The target was a GDSL-type esterase/lipase family protein from Paenibacillus macquariensis.

Target sequence: MLVDSNVIANAGATALFAIEEVDKIANKKPEHVYIMLGSDDLLMPVDNPKKDYLENYAKLIKKIKEKMPKAKIHVTSVTPVTKEAMEREPRYKNIPDYNEGLEKLAVTEKIDYIDLSSIFEEQQNLYSKDGIHFEENFYPLFLDHIKEHIDSSDNIDGVME

Starting minibinder sequence: MSVEAIIKGGLAIFILRIEDDDGKEKYIVIIIDFRIDENMLRQVRRLLRALRRMLRRARRRRR

Computed backbone of the complex, before any changes:
Amino acid sequence: MLVDSNVIANAGATALFAIEEVDKIANKKPEHVYIMLGSDDLLMPVDNPKKDYLENYAKLIKKIKEKMPKAKIHVTSVTPVTKEAMEREPRYKNIPDYNEGLEKLAVTEKIDYIDLSSIFEEQQNLYSKDGIHFEENFYPLFLDHIKEHIDSSDNIDGVME
Amino acid sequence: MSVEAIIKGGLAIFILRIEDDDGKEKYIVIIIDFRIDENMLRQVRRLLRALRRMLRRARRRRR
């Protein structure tokens, strides 16, 4: 068997794995739960990783609603990688397709979807050398973005489908 | 105000404990896939620093 040591770790970062961790936060009764998942799901060595991702994400959302019914759930888009990272790992080219599926899931589940793509349109040098992970300056932009999105996403307007 | 991180595999869970205007504790949770590799702890620390700065700024702006 040519199984590298990362197979279990990849499963540990997927939407499926996150379902198991919900119980660790349920007793906090959080008012908001923000979730950014998908980068490792799209790399899973399975027949249909997008289908598994969306099905498991739906289960995660439903478990959060069940255990923490007052929490407002926010799911973010999967962040892009650099062109060079996509050349090394072509499956990263599927990120937009996963985000389209996730956005539709958020509509179905009546939860907030936060599109992070604008962060990368207005800023440069956000990536570490690997083109996948981030330099420190990304994180304030990320936090400001999700905070600003909360103010506009209360759904009282009813415009967002 | 405090933030803690729980790390399992490539998944990080940040639990923010904040106080509202009445002094009651409120919780915000952030669940993030940091794309599994050896750099995960560095990413966790970077987000923790950003969260702590955000909370300090929020405290100073409350009037």
């Amino acid at each position: 068997m040519l199984v590298d040591s990362n197979v279990i770790a990849n499963a540990g970062a997927t939407a499926l794995f996150a379902i198991e961790e919900v119980d660790k936060i349920a007793n906090k009764k959080p008012e908001h739960v923000y979730i950014m998942l998908g980068s490792d799901d799209l790399l899973m060595p399975v027949d249909n990783p997008k289908k598994d991702y969306l099905e498991n994400y739906a289960k995660l959302i439903k478990k959060i609603k069940e255990k923490m019914p007052k929490a407002k759930i926010h799911v973010t888009s999967v962040t892009p990688v650099t062109k060079e990272a996509m050349e090394r790992e072509p499956r990263y080219k599927n990120i937009p397709d996963y985000n389209e599926g996730l956005e539709k899931l958020a509509v179905t589940e009546k939860i907030d979807y936060i599109d992070l793509s604008s962060i990368f349109e207005e800023q440069q040098n956000l990536y570490s050398k690997d083109g996948i992970h981030f330099e420190e300056n990304f994180y304030p932009l990320f936090l400001d973005h999700i905070k600003e999105h909360i103010d506009s996403s209360d759904n009282i307007d009813g415009v967002m489908e | 105000m405090s933030v803690e991180a729980i790390i399992k595999g490539g998944l990080a869970i940040f639990i923010l404990r904040i106080e509202d205007d009445d002094g009651k504790e409120k919780y915000i949770v952030i669940i993030i896939d940091f794309r599994i590799d050896e750099n995960m702890l560095r990413q966790v620390r970077r987000l923790l620093r950003a969260l702590r700065r955000m909370l300090r700024r929020a405290r100073r702006r409350r009037r």

Every structure and every effect on binding described here was computed, not measured.

## Design 1

Substituting binder Gly10 to Asp, Ile30 to Val and Asp37 to Lys gave a predicted loss against the starting design. The new loop aspartate sat near the target's Asp40, a possible source of repulsion. Lys37 removed a similar charge conflict with target Asp130 but gave up contact with His133. Val30, on the binder's third strand, still met target Tyr34. The starting design remained the current lead.

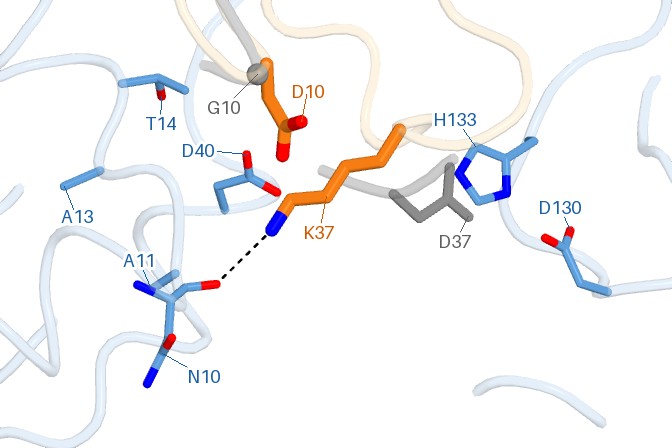
Gly10 to Asp and Asp37 to Lys near target Asp40, Asp130 and His133, with old side chains gray, new ones orange and target residues blue. These views use one predicted model apiece and draw its polar contacts as dashes; the discussion ignores those that don't recur across predictions.

## Design 2

With Leu11 to Met, Ile31 to Val and Gln43 to Tyr, computed binding went down. On the second strand, Met11 kept leucine's contacts with target Phe17, Ala18 and Glu21 but lost Ala13. Val31 preserved the pairing between binder and target strands. In the binder's helix, Gln43 had hydrogen-bonded to target Tyr139 and the Phe134 backbone, whereas tyrosine only rested against His133. Losing the bonds made by glutamine's amide may have contributed.

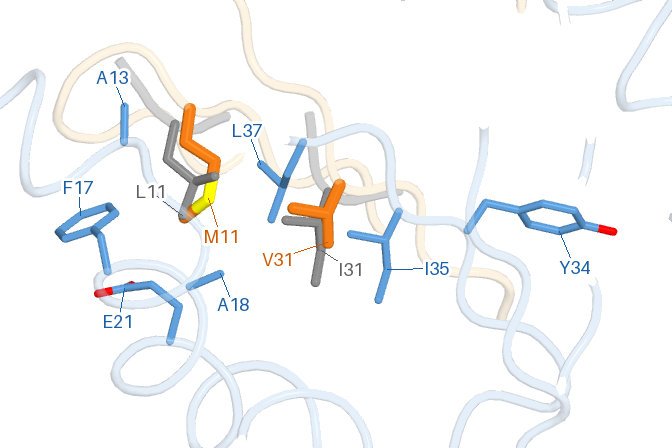
Leu11 to Met and Ile31 to Val, with target Ala13, Phe17, Glu21 and Ile35.

## Design 3

The combination of Ile31 to Thr, Ile36 to Leu and Arg49 to Ile ranked worse than the current lead. Polar Thr31 kept the backbone hydrogen bonds to target Tyr34 and Met36 but no longer met Ile35. In the following binder loop, Leu36 lost isoleucine's side-chain contact and backbone bond with target Asp40. Uncharged Ile49, in the helix, could not replace arginine's salt bridge to target Glu136. Any of these might have mattered.

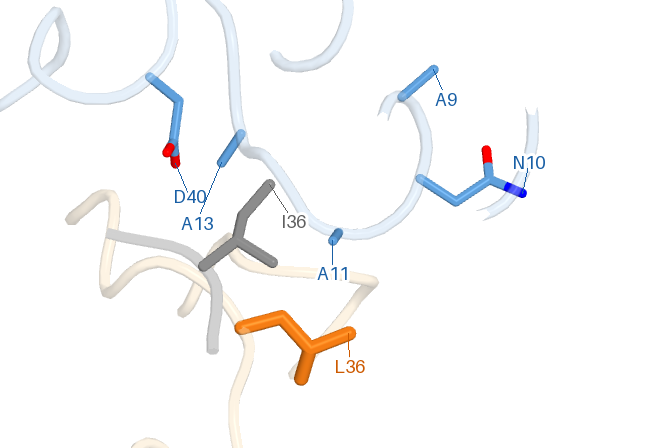
Ile36 to Leu, with target Asn10, Ala11 and Asp40.

## Design 4

Arg35 to Lys, Arg46 to Tyr and Ala58 to Leu together produced a predicted gain. Binder Arg35 had reached from its loop to hydrogen-bond with target Ser39, Thr79 and Ile132, while lysine simply lay against His133. Tyr46 stayed against target Glu135, Glu136 and Tyr139, giving up arginine's salt bridge to Glu135 and bond to Phe134. Position 58 had no lasting contact either way.

An aromatic ring may suit the helix surface at position 46, but the contacts, with polar bonds lost, did not explain the gain. All three substitutions were carried forward in the new lead.

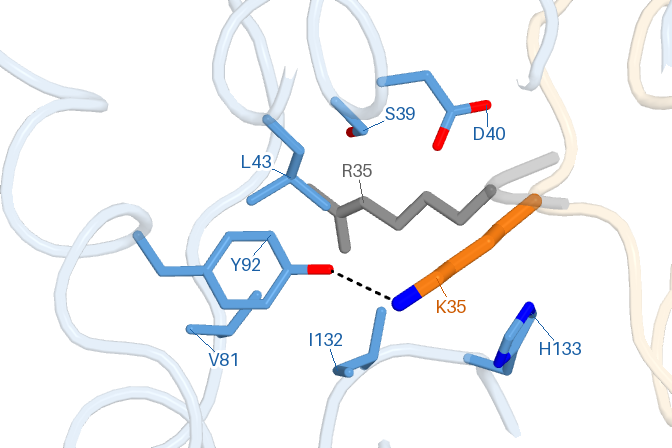
Arg35 to Lys, with target Ser39, Ile132 and His133.

## Design 5

Computed binding fell with Lys26 to Glu, Ile36 to Val and Arg49 to Pro, and the binder settled into a different position. Glu26 still touched target Glu31, now acid against acid. Position 36 was only marginally engaged before and after. Pro49 removed the salt bridge to target Glu136, and proline, lacking a backbone NH, also tends to disrupt helices.

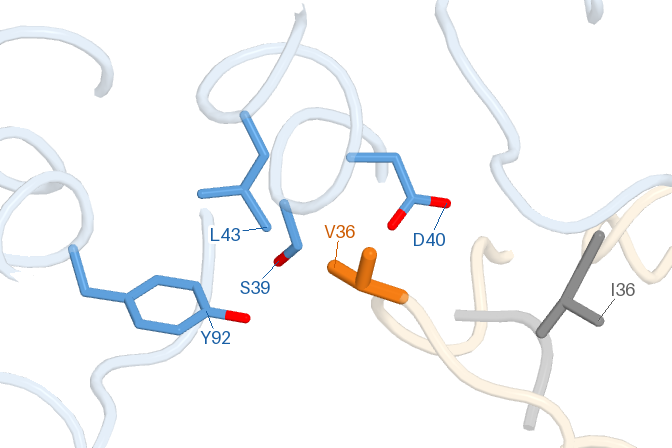
Ile36 to Val near target Ser39 and Asp40, with the old binder laid onto the new pose.

## Design 6

Reverting Lys35 to Arg while changing Arg53 to His ranked worse. Binder Arg35 traded contact with target His133 for a salt bridge to Asp40 and a hydrogen bond to Tyr92. In the helix, the shorter, mostly neutral His53 lost arginine's salt bridge to target Glu136. Either substitution could have been responsible, and the new polar bonds did not ensure a better rank.

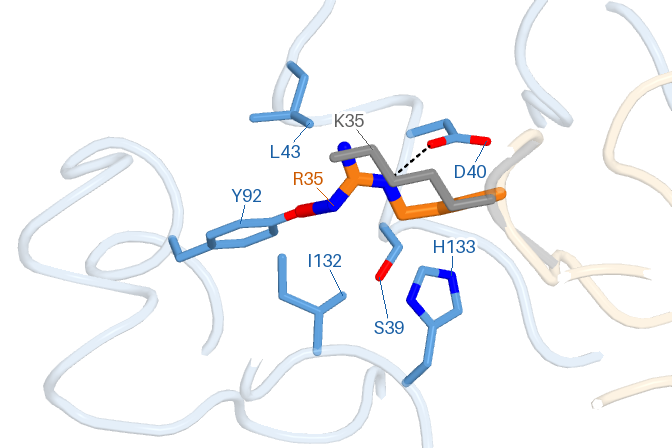
Lys35 to Arg, with target Asp40, Tyr92 and His133.

## Design 7

A design carrying Gly9 to Val, Tyr27 to Leu and Arg53 to Phe showed a large predicted loss. Val9 added a loop contact with target Asn10, and Leu27 kept tyrosine's strand contacts with target Lys28, Pro30 and Glu31. Phe53 lost the bridge to target Glu136, while binder Leu11 and Asp33 both left target Ala13. Valine may have strained a turn that glycine accommodated easily, but the size of the loss had no clear explanation.

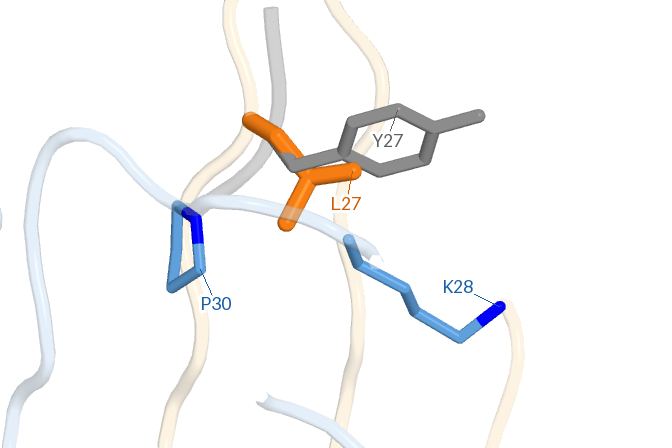
Tyr27 to Leu beside target Lys28 and Pro30.

## Design 8

Asp37 to Gly with Arg57 to Asn left computed binding about level. Each substitution removed a possible repulsion, between binder Asp37 and target Asp130 and between binder Arg57 and target Lys147. Neither replacement made a firm contact. These charge pairs may have cost little, as is common where water screens them. The current lead was kept.

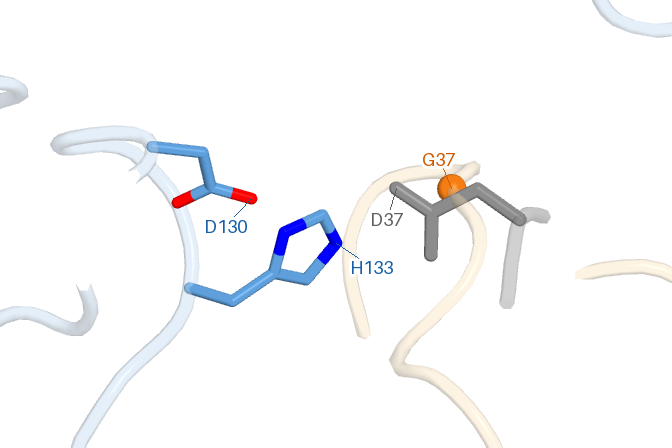
Asp37 to Gly near target Asp130 and His133.

## Design 9

After Lys8 to Arg and Ile28 to Thr, the rank was essentially unchanged. On the first strand, Arg8 gained contact with target Phe17 and a salt bridge to Glu21, but remained near the positive Lys24. Thr28, branched like isoleucine, still met target His32 and Tyr34. The added bridge brought no net benefit, and neither substitution was retained.

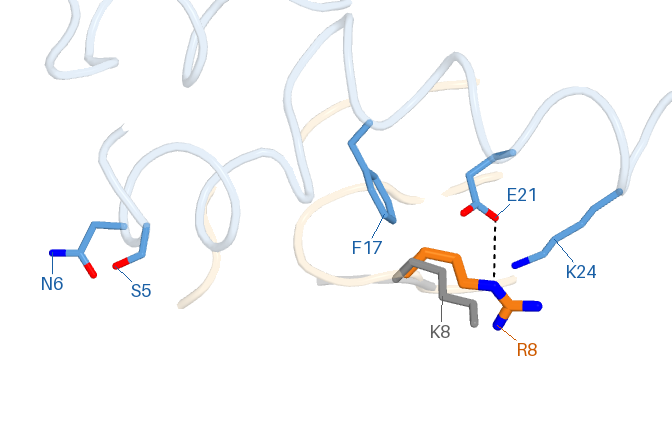
Lys8 to Arg, with target Phe17, Glu21 and Lys24.

## Design 10

Computed binding went up with Asp33 to Gly and Leu47 to Met. At the end of the third strand, binder Asp33 had touched target Ala13 and Leu37 and bonded to the Asp40 backbone, but its charge lay near both Asp40 and Asp41. Glycine kept only the backbone pairing with target Met36. In the helix, flexible Met47 retained leucine's contacts with target Tyr139 and Leu143 and also reached Phe142.

Relief of repulsion and a better hydrophobic fit were both plausible, though this design could not separate them. It became the current lead, carrying both substitutions forward.

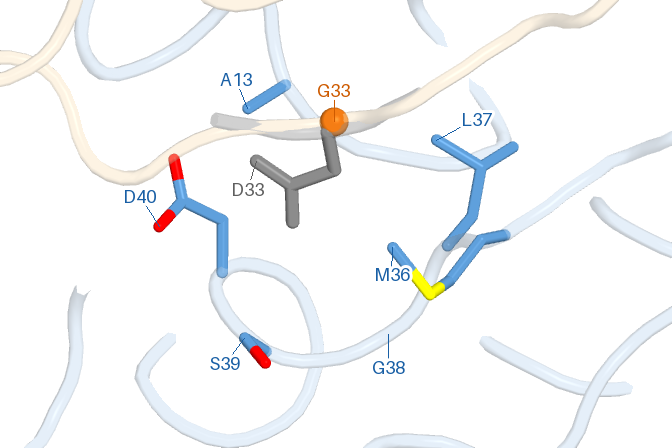
Asp33 to Gly, with target Ala13, Met36, Leu37 and Asp40.

## Design 11

Ile15 to Leu, Ile28 to Val and Gly33 to Asn ranked about level with the current lead. Leu15, on the second strand, exchanged target Ile25 for Lys28, and Val28 kept target His32 and Tyr34. Asn33 regained contact with target Ala13 and Leu37 and hydrogen-bonded to Ser39 and Asp40. Because asparagine resembles aspartate without its charge, the result suggested that neutrality mattered more than size at position 33. The lead kept its glycine.

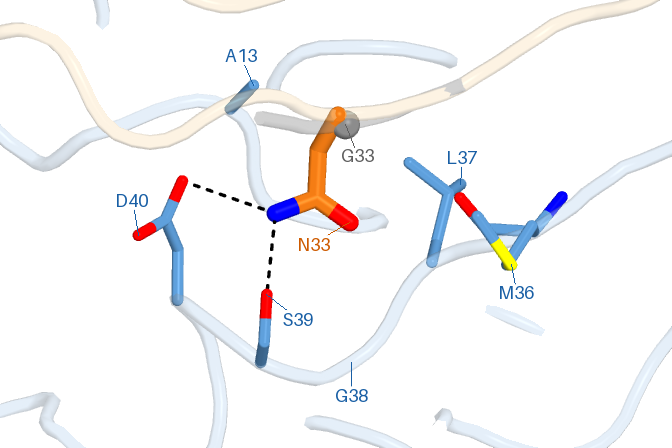
Gly33 to Asn, with target Ala13, Leu37, Ser39 and Asp40.

## Design 12

Neither a predicted gain nor a loss followed Ile31 to Leu and Arg61 to Glu. Leu31 preserved both the backbone bonds to target Tyr34 and Met36 and the hydrophobic contact with Ile35. Near the binder's C-terminus, Arg61 had only grazed target Val159, so reversing its charge disturbed little.

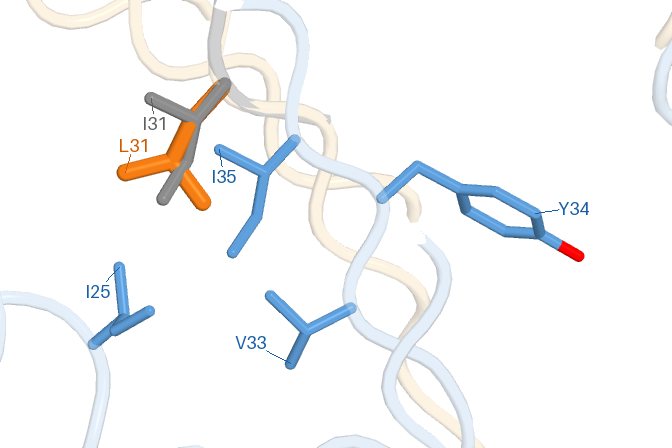
Ile31 to Leu beside target Tyr34 and Ile35.

## Design 13

Pairing Ile32 to Met with Met47 to Lys sent computed binding sharply down, and the binder moved on the target. Met32 extended its strand contact from target Met36 to Tyr139 and Phe142. Lys47, however, lost all of methionine's contacts with target Tyr139, Phe142 and Leu143. Burying a charge against such a hydrophobic patch is costly, which made lysine the likelier cause, although it was not tested alone.

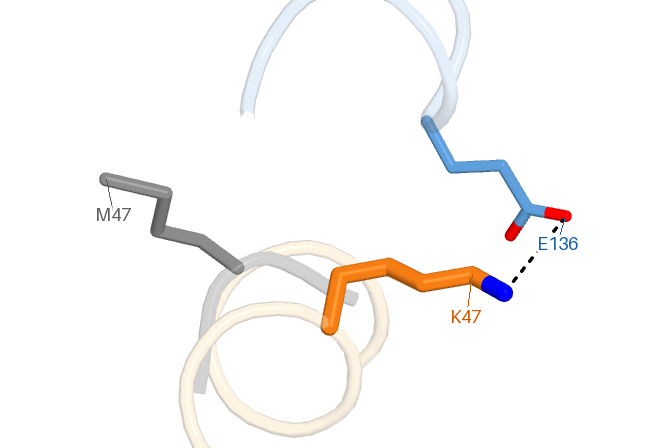
Met47 to Lys with target Glu136, the old binder laid onto the new pose.

## Design 14

Leu11 to Tyr, Leu16 to Met and Ile28 to Met ranked far worse. Tyr11 formed hydrogen bonds to target Glu21 and the Phe17 backbone, but lost leucine's contact with Ala18 and backbone bond to Gly12. Binder Lys8 also left target Phe17 and Glu21. Position 16 stayed out of the interface, and Met28 added target Ile150 to its contacts. Together with the earlier methionine at position 11, this hinted that leucine's compact shape suited the site.

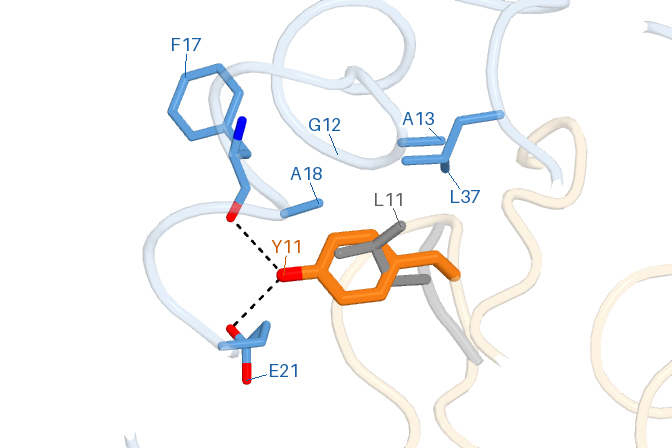
Leu11 to Tyr, with target Gly12, Phe17, Ala18 and Glu21.

## Design 15

Computed binding held steady with Ile36 to Thr and Arg53 to Lys. Thr36 gave up isoleucine's contact with target Asn10, apparently at little cost. Binder Arg53 no longer bridged to target Glu136 in the current lead, so lysine, which kept the positive charge, had no interaction to replace.

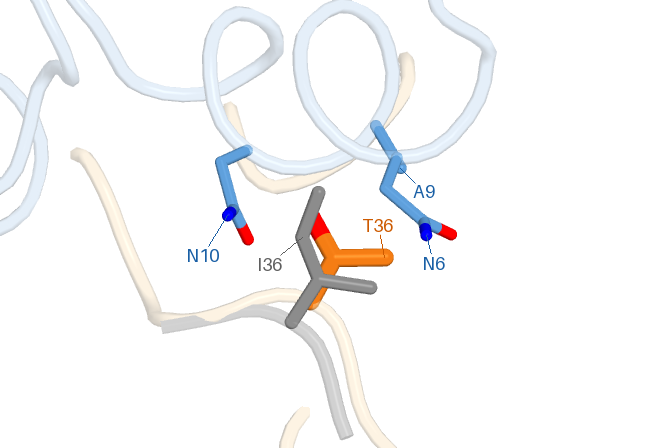
Ile36 to Thr near target Ala9 and Asn10.

## Design 16

The set Ile31 to Met, Met40 to Ile and Arg53 to Lys ranked much the same as the current lead. Met31 lost contact with target Ile35 but kept the strand pairing, suggesting that this side-chain contact was dispensable. In the helix, Ile40 gave up only a glancing touch on target His133, and Lys53 again had no partner.

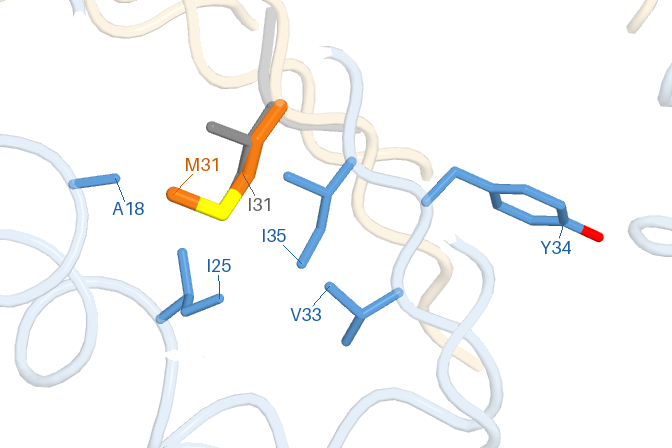
Ile31 to Met, with target Ile25, Tyr34 and Ile35.

## Design 17

Ile13 to Ser, Leu41 to Lys and Leu58 to Lys made no appreciable difference to computed binding. Binder Ile13 had only brushed target Glu21 and Ile25, Leu58 had just reached target Asp157, and Leu41 had no lasting contact. Their marginal roles probably explained why polar replacements were tolerated.

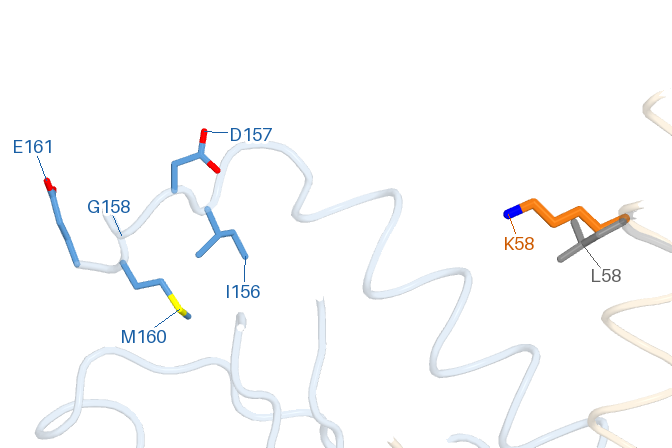
Leu58 to Lys near target Ile156 and Asp157.

## What the predictions favor

Design 10 was the best overall, ranking far better than the start with a confidently predicted interface. It carried Asp33 to Gly, Arg35 to Lys, Arg46 to Tyr, Leu47 to Met and Ala58 to Leu.

Final sequence: MSVEAIIKGGLAIFILRIEDDDGKEKYIVIIIGFKIDENMLRQVRYMLRALRRMLRRLRRRRR

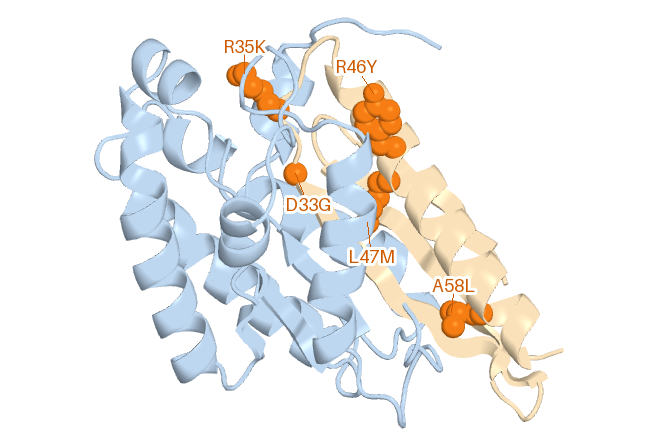
The final complex, with the target pale blue, the binder pale orange and side chains that differ from the start as orange spheres.

The predictions favor a binder strand, residues 27 to 33, paired through its backbone with target Glu31 to Met36. Its side chains are mostly hydrophobic, with leucine or methionine tolerated at 31 and threonine or valine at 28. Position 33 appears to need a neutral residue, glycine or asparagine, beside target Asp40 and Asp41. Nearby, leucine is favored at binder position 11 against target Ala13, Phe17 and Ala18, and lysine at 35 against target His133.

On the binder's helix, the predictions favor hydrophobic Met47, Ala50 and Leu51 over the target patch of Tyr139, Pro140, Phe142 and Leu143. Around them, binder Gln43 supplies hydrogen bonds, Tyr46 covers the target helix and Arg49 pairs with target Glu136.

Since substitutions were tested in groups, the warnings are inferences: avoid acids near target Asp40, a charge at binder position 47, methionine or tyrosine at 11, and loss of the positive charge at 49 or 53.